A binder at this site on a Vibrio YdhG-like domain-containing protein faced a mixed chemical problem. The largely helical surface placed leucine, isoleucine and phenylalanine side chains among acidic and basic ones, so nonpolar groups that shed water readily lay beside charges that are costly to bury. Single replacements in a 126-residue nanobody were each compared with the baseline, the best design up to that point. All structures and changes in binding came from computation, and none was observed experimentally.

Target sequence: MQYDLDVRSDHKTLFLLIRRILIEDFKLLETRKQRITSYSTPNGGVCHMRTTKSGVDIGFLKGIHMIDTYNKLTGTGKVMRVLSIKDAELKIIIHYLSQAIKISTTTR

Starting nanobody, numbered sequentially rather than by an antibody scheme: QVQLQESGGGLVQPGGSLRLSCAASGFTSSRYYEYWVRQAPEKGLEWVSTIRYDGRTTYYKDSVKGRFTVSRDNAKNTLYLQMNSLKPEDAAQYYCAKLDLYLDSSGYVTGFYEYRGQGTQVTVSS

The two are predicted to dock like this:
């Protein structure tokens, strides 16, 4: 599973920090899939996360609806956007996560 | 209102040590993050270190890892940054900051408030 790679990555410390935020602070349900780890509420999927060569990527499943305040979202897909994270600048991370949860709880 | 007050800056020689303090007052949420940022003259804010409210989950910018230690004393509601093996490039105004997570009526995080102190100066003379 991708999770087994993530916890052995050079970026495992950052991955585990963000994972703790998602589960313990944002109360998301973790589902470990073969190629990605997904995070959801009872209303549906919010994001998925994995390590990369340079850091950690968070894919926001409804990313098209998010306001890209810091110009940090990437992706040209129909709905998904990606935040690529290299350090624990939590203000930026929490800004996008809180939006994603608000979208998930209001758009059902 | 949360108020943050930094102290402990000063002048040190290269290789020296300083301990910064950040005293917090006011009401805060049960879920928050505290961090140190710094700003050298004519440069932007640079993130230095983060601590989660559990007091045990920490993260450091690579250039300070092994030299700096972030911690907090819950009884005093005070954040610390122990800075060892200081280098000229560490000279900056250091700010503590706090992110208080906003919870909606269902207990989900849907926003945050940020607070930042006035800063304390660290000068490293060669």
């Amino acid at each position: 599973m991708q999770y087994d790679l993530d916890v052995r990555s050079d970026h495992k410390t950052l991955f585990l920090l963000i994972r703790r935020i998602l589960i313990e602070d944002f109360k998301l349900l973790e589902t470990r899939k073969q190629r990605i780890t997904s995070y959801s509420t009872p209303n549906g999927g919010v994001c998925h996360m994995r390590t990369t060569k340079s850091g950690v990527d968070i894919g926001f499943l409804k990313g098209i609806h998010m306001i890209d305040t810091y110009n940090k979202l990437t992706g040209t897909g129909k709905v998904m956007r990606v935040l690529s994270i290299k350090d624990a600048e939590l203000k930026i991370i929490i800004h996008y996560l809180s939006q994603a949860i608000k979208i998930s709880t209001t758009t059902r | 209102q949360v108020q943050l007050q930094e102290s402990g800056g000063g002048l040190v020689q290269p290789g020296g040590s300083l301990r910064l303090s950040c005293a917090a007052s006011g009401f805060t949420s049960s879920r928050y993050y505290e961090y140190w940022v710094r700003q050298a003259p004519e440069k932007g804010l640079e993130w230095v270190s983060t601590i989660r409210y559990d007091g045990r989950t920490t993260y450091y910018k690579d250039s300070v890892k092994g030299r700096f230690t972030v911690s907090r004393d819950n009884a005093k509601n005070t954040l610390y940054l122990q800075m060892n093996s200081l280098k000229p490039e560490d000279a900056a105004q250091y700010y503590c900051a706090k992110l208080d997570l906003y919870l909606d009526s269902s207990g989900y995080v849907t926003g945050f408030y940020e607070y930042r102190g006035q800063g304390t100066q660290v000068t490293v003379s060669s």

The first variant, Thr57Glu, altered a CDR2 threonine that only grazed target Leu17 and Arg20. Predicted affinity was essentially unchanged, and the starting design remained the baseline. The glutamate formed a salt bridge with Arg20, but binder Tyr53 lost its hydrogen bond and packing with target Asp25, which may have cancelled the gain.

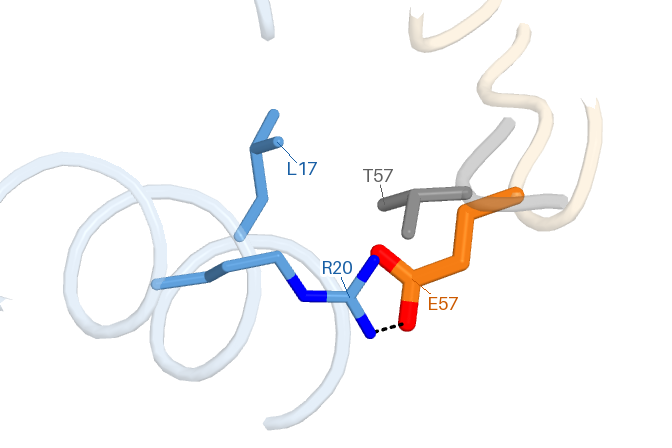
Thr57Glu is shown with target Leu17 and Arg20, with the old side chain in gray, the new one in orange and target residues in blue. Dashes in these pictures mark polar contacts in a single prediction; the text follows the consensus of the predictions, so the two can differ.

In CDR3, Phe112Gln replaced a ring that lay against target Lys91, Ile94 and His95. Predicted affinity was higher, and the replacement was carried forward. Glutamine gave up His95 but still touched Lys91 and Ile94, and it added a hydrogen bond to the Lys91 backbone. That polar anchor probably outweighed the loss of aromatic surface.

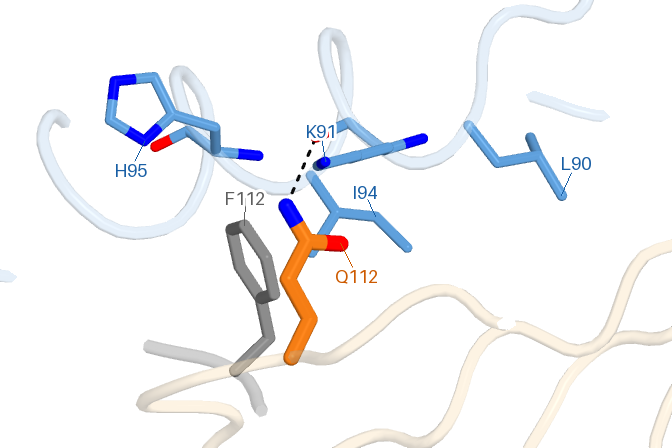
Phe112Gln is shown with target Leu90, Lys91, Ile94 and His95.

Tyr33Ile changed a CDR1 residue that contacted target Ile21, Asp25 and Leu90 and was hydrogen-bonded to Asp25. The variant had far lower predicted affinity and was discarded. No reliable bound structure emerged, but a short, branched side chain presumably could not reproduce the ring's reach or the hydroxyl's bond.

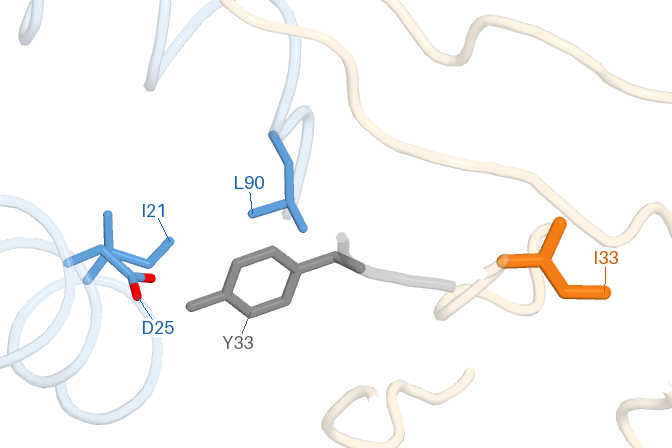
Tyr33Ile is overlaid on the baseline pose with target Ile21, Asp25 and Leu90.

The CDR2 tyrosine replaced in Tyr53Arg also donated a hydrogen bond to target Asp25. Predicted affinity hardly moved, so tyrosine stayed. Arginine formed a salt bridge with Asp25, while the bridge between binder Asp54 and target Arg20 disappeared, suggesting that one ion pair had been traded for another.

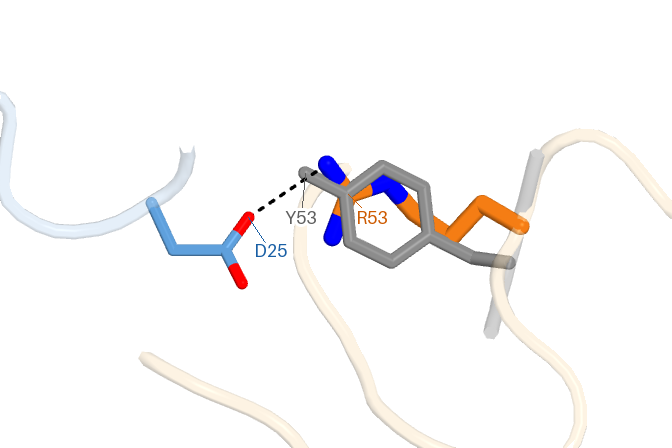
Tyr53Arg is shown with target Asp25.

Val109Leu enlarged a CDR3 side chain that rested on target Phe26. With predicted affinity about the same, the baseline was retained. Leucine kept that contact and also reached target Ser98, but touching this small polar residue apparently added little.

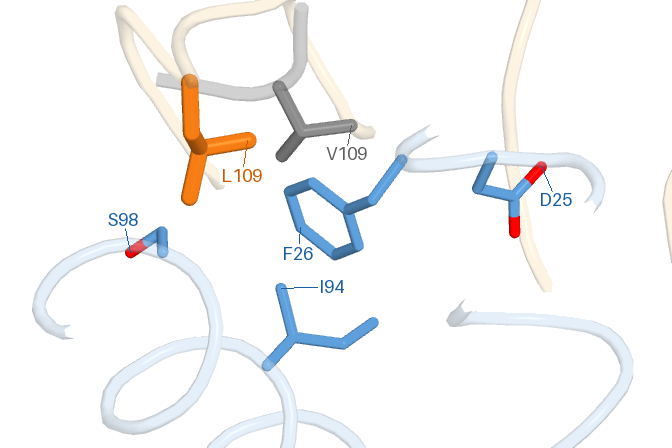
Val109Leu is shown with target Asp25, Phe26, Ile94 and Ser98.

In the same loop, Leu101Val shortened a residue packed against target Ile94. Predicted affinity was lower, and leucine was kept. Valine scarcely reached Ile94, and the loosening of this nonpolar contact likely cost more than new packing elsewhere in CDR3 returned.

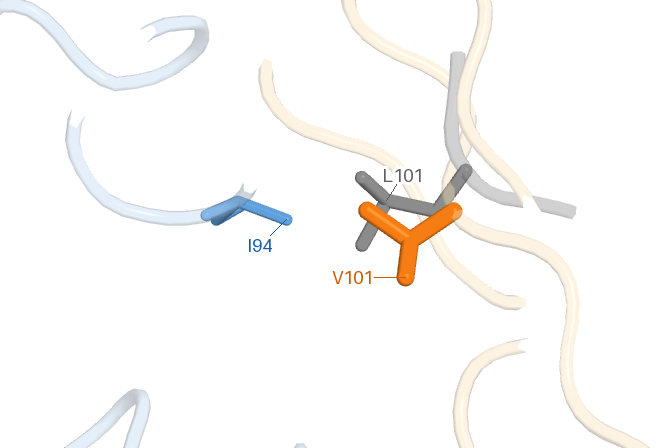
Leu101Val is shown with target Ile94.

Tyr33Glu put an acid in place of the ring that touched target Ile21 and Leu90 and bonded to Asp25. This lowered predicted affinity and was not adopted. Glutamate still met Leu90, but it lost Ile21 and the hydrogen bond and brought a negative charge near Asp25. Repulsion may have contributed, although the results for both replacements here pointed to the loss of tyrosine's combined packing and bonding.

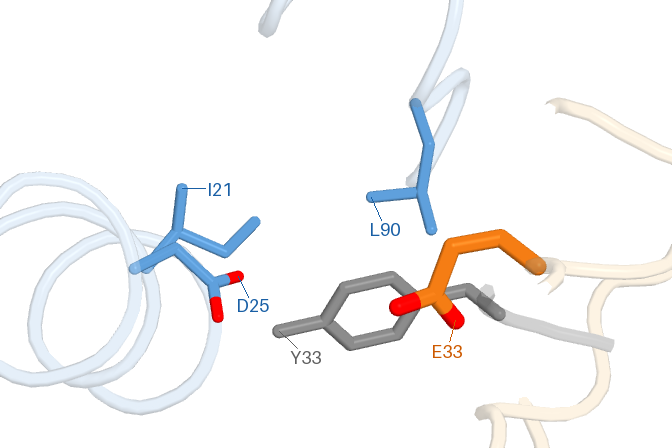
Tyr33Glu is shown with target Ile21, Asp25 and Leu90.

Gly107Arg added a long, basic side chain at a CDR3 position in marginal contact with target Lys27. Predicted affinity was similar, and the baseline stood. Arginine only brushed target Asp25 and Lys27 and formed no salt bridge, consistent with a position at the edge of the interface.

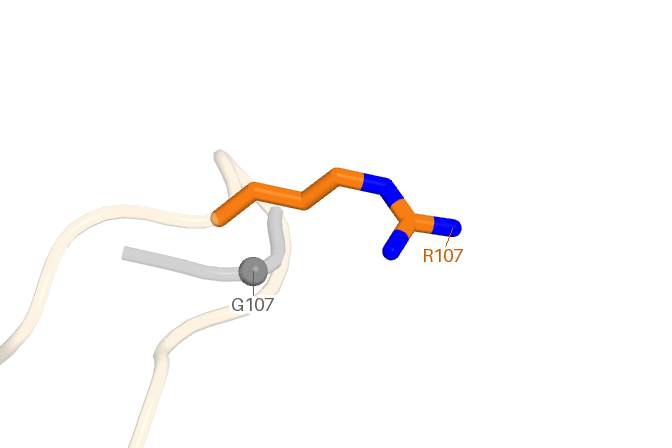
Gly107Arg is shown with no target residue near enough to be drawn.

Ser29Phe altered a CDR1 serine that had no persistent contact with the target. Predicted affinity was far lower, and serine was retained. The variant could not be placed on the target with confidence, and direct contacts did not explain why. One possibility was that the bulky ring disturbed the loop carrying binder Tyr33.

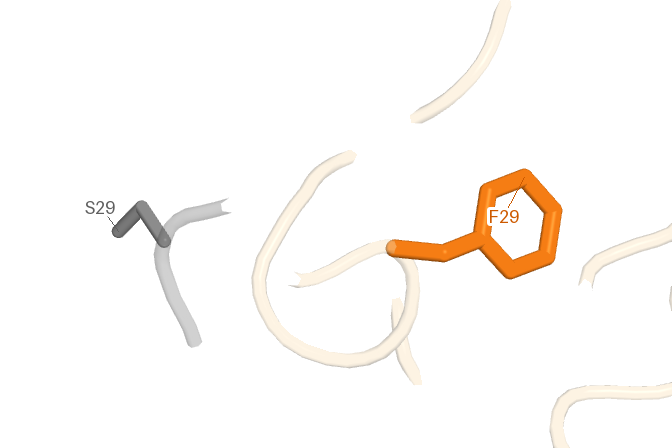
Ser29Phe is overlaid on the baseline pose, with no target residue near enough to be drawn.

Val109Ile added one carbon to the valine lying against target Phe26. This raised predicted affinity, and Ile109 joined Gln112 in the baseline. Isoleucine packed against both Phe26 and Asp25 of the target, while binder Trp47 and Tyr59 gained contacts with target Glu89 and Leu14, respectively. Because leucine had made no clear difference, shape probably mattered: isoleucine added bulk while preserving valine's branch next to the backbone.

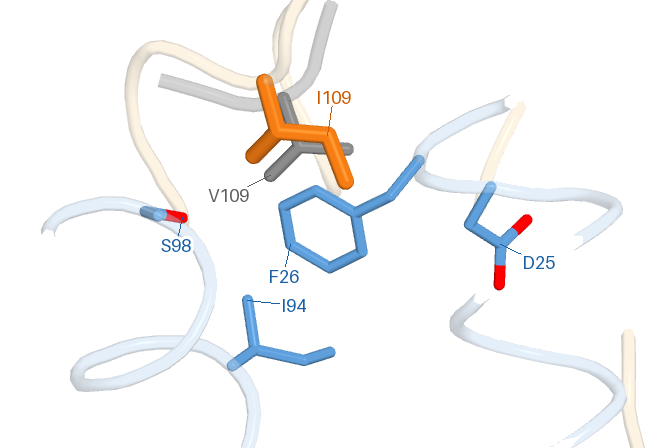
Val109Ile is shown with target Asp25, Phe26, Ile94 and Ser98.

In CDR2, Tyr59Asn replaced a ring that spanned target Thr13, Leu14, Leu17 and Ala88 and formed a hydrogen bond with Asp87. Lower predicted affinity ruled the variant out. Of those partners, asparagine kept only Leu17, so its amide seemed too short to link the target's helix with the neighboring loop.

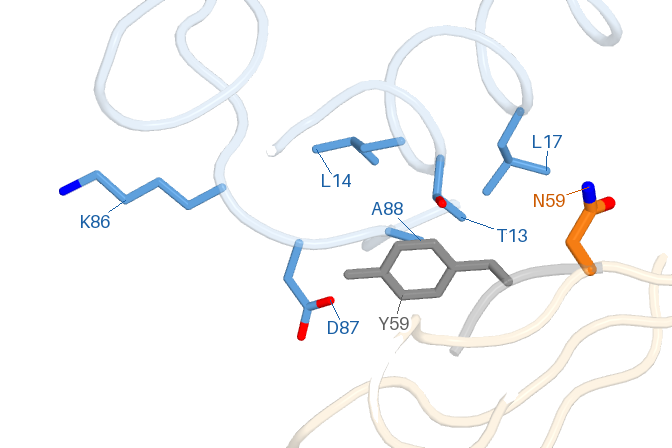
Tyr59Asn is shown with target Thr13, Leu14, Leu17, Asp87 and Ala88.

Ile109Lys introduced a positive charge where isoleucine touched target Asp25 and Phe26. Predicted affinity fell, and isoleucine stayed. Lysine made a salt bridge with Asp25 but left Phe26. The ion pair, whose formation requires stripping some water from both charges, apparently did not repay the lost nonpolar packing.

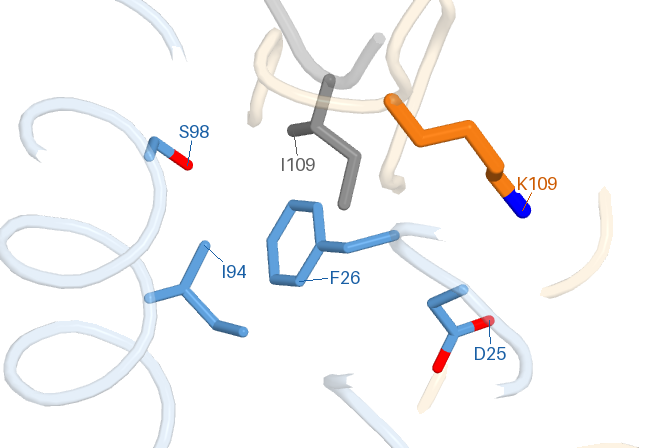
Ile109Lys is shown with target Asp25, Phe26, Ile94 and Ser98.

Tyr59Ser placed a small hydroxyl-bearing residue where tyrosine contacted target Thr13, Leu14, Leu17, Asp87 and Ala88. The result was lower predicted affinity, leaving the baseline as it was. Serine made only glancing contact with Thr13 and Leu17. As with asparagine, a polar group seemed insufficient without the ring's length and surface.

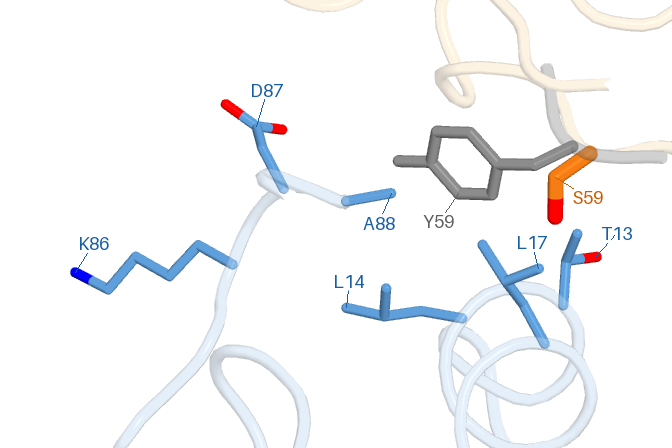
Tyr59Ser is shown with target Thr13, Leu14, Leu17, Asp87 and Ala88.

Leu99Arg changed a CDR3 leucine seated against target Leu90 and Lys91. Predicted affinity was much lower, and the variant was dropped. No dependable binding pose was found. A large cation was plausibly ill suited to a space bounded by a nonpolar side chain and another positive charge.

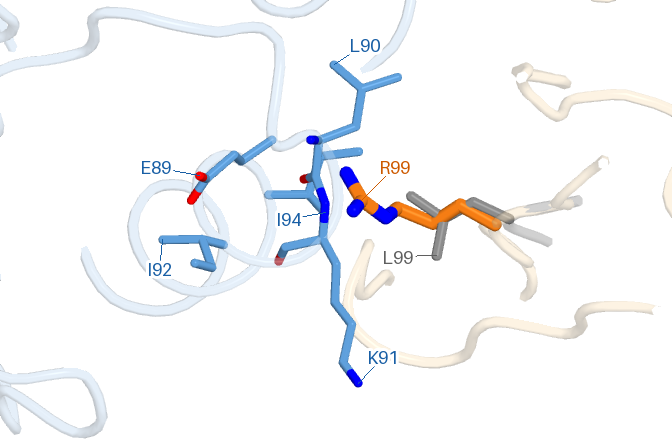
Leu99Arg is overlaid on the baseline pose with target Glu89, Leu90, Lys91, Ile92 and Ile94.

Thr50Leu replaced a CDR2 threonine in faint contact with target Ala88 and Leu90. Predicted affinity was higher, and this variant became the baseline. Leucine packed against target Leu17 and Leu90, and binder Tyr35 now met Leu90 as well, which suggested a more complete hydrophobic cluster. New hydrogen bonds from binder Arg56 and Asp62 to target Arg20 and Thr13, respectively, may also have helped.

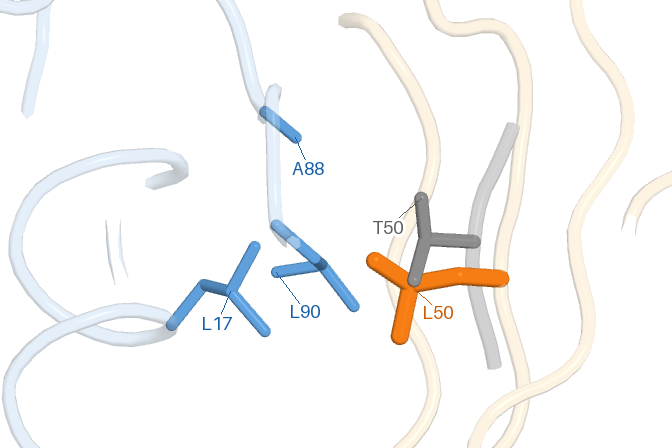
Thr50Leu is shown with target Leu17, Ala88 and Leu90.

Tyr35Glu exchanged that CDR1 tyrosine on target Leu90 for an acid. Predicted affinity dropped sharply, so tyrosine was kept. Glutamate hardly reached target Ala88 and Leu90, and binder Trp47 lost its packing on target Asp87 and Glu89. A charge beside the hydrophobic cluster probably both removed packing and unsettled the neighboring contacts.

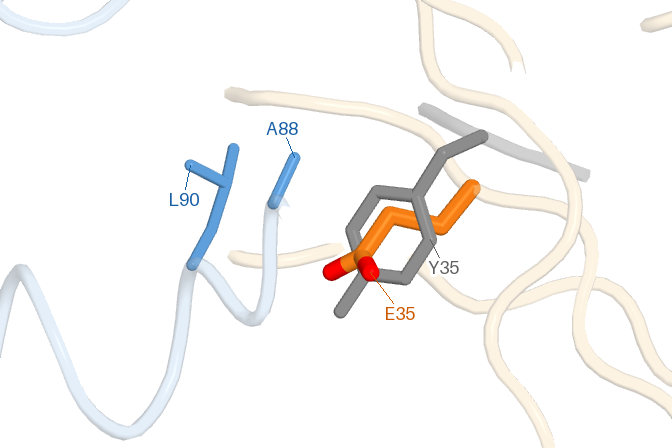
Tyr35Glu is shown with target Ala88 and Leu90.

Ile109Ser put a small polar residue in place of the isoleucine, which in this baseline rested on target Phe26. The variant was set aside with lower predicted affinity. Serine merely skimmed target Phe26 and Ser98. Together with the lysine variant, this supported the inference that position 109 contributed through nonpolar contact with Phe26.

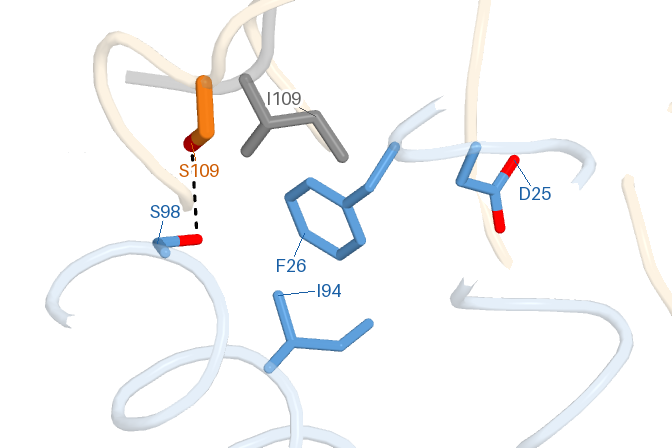
Ile109Ser is shown with target Asp25, Phe26, Ile94 and Ser98.

Leu50Phe introduced an aromatic ring where leucine met target Leu17 and Leu90. Predicted affinity was lower, and leucine remained. Phenylalanine touched the same two residues, but binder Trp47 lost its packing on target Asp87, and binder Asp62 lost its hydrogen bond to target Thr13. The larger, stiffer side chain may have pushed the adjoining surfaces apart.

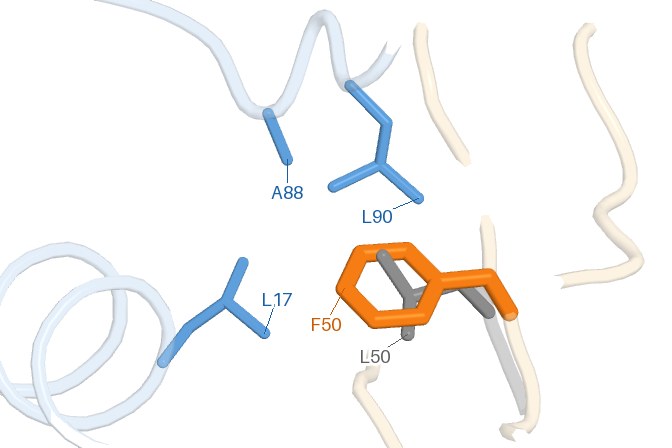
Leu50Phe is shown with target Leu17, Ala88 and Leu90.

The best design overall combined Thr50Leu, Val109Ile and Phe112Gln. Its predicted affinity was far higher than that of the starting nanobody, and its interface was modelled with confidence.

Final sequence: QVQLQESGGGLVQPGGSLRLSCAASGFTSSRYYEYWVRQAPEKGLEWVSLIRYDGRTTYYKDSVKGRFTVSRDNAKNTLYLQMNSLKPEDAAQYYCAKLDLYLDSSGYITGQYEYRGQGTQVTVSS

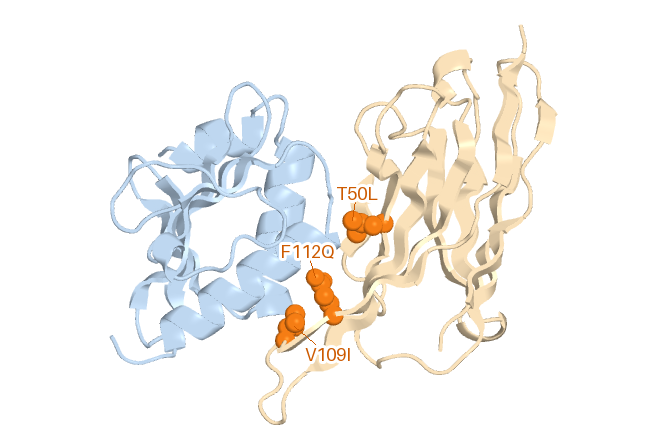
The whole final complex is shown with the target in pale blue, the binder in pale orange and the side chains from Thr50Leu, Val109Ile and Phe112Gln as orange spheres.

Taken together, the predictions favored closely fitted nonpolar side chains over the target's hydrophobic residues. On the binder, these were Leu50 against target Leu17 and Leu90, Tyr35 and Leu99 against target Leu90, Leu101 against target Ile94, and Ile109 against target Phe26. They also favored residues able to combine packing with hydrogen bonding: binder Tyr33 at target Asp25, binder Tyr59 across target Thr13, Leu17 and Ala88, and binder Gln112 at the backbone of target Lys91.

The predictions disfavored the charges tried at binder positions 33, 35, 99 and 109, smaller side chains at 33, 59, 101 and 109, and phenylalanine at 29 or 50. New salt bridges from positions 53 and 57 brought no net gain, so predicted affinity at this site appeared to depend more on side-chain shape and fit than on added charge pairs.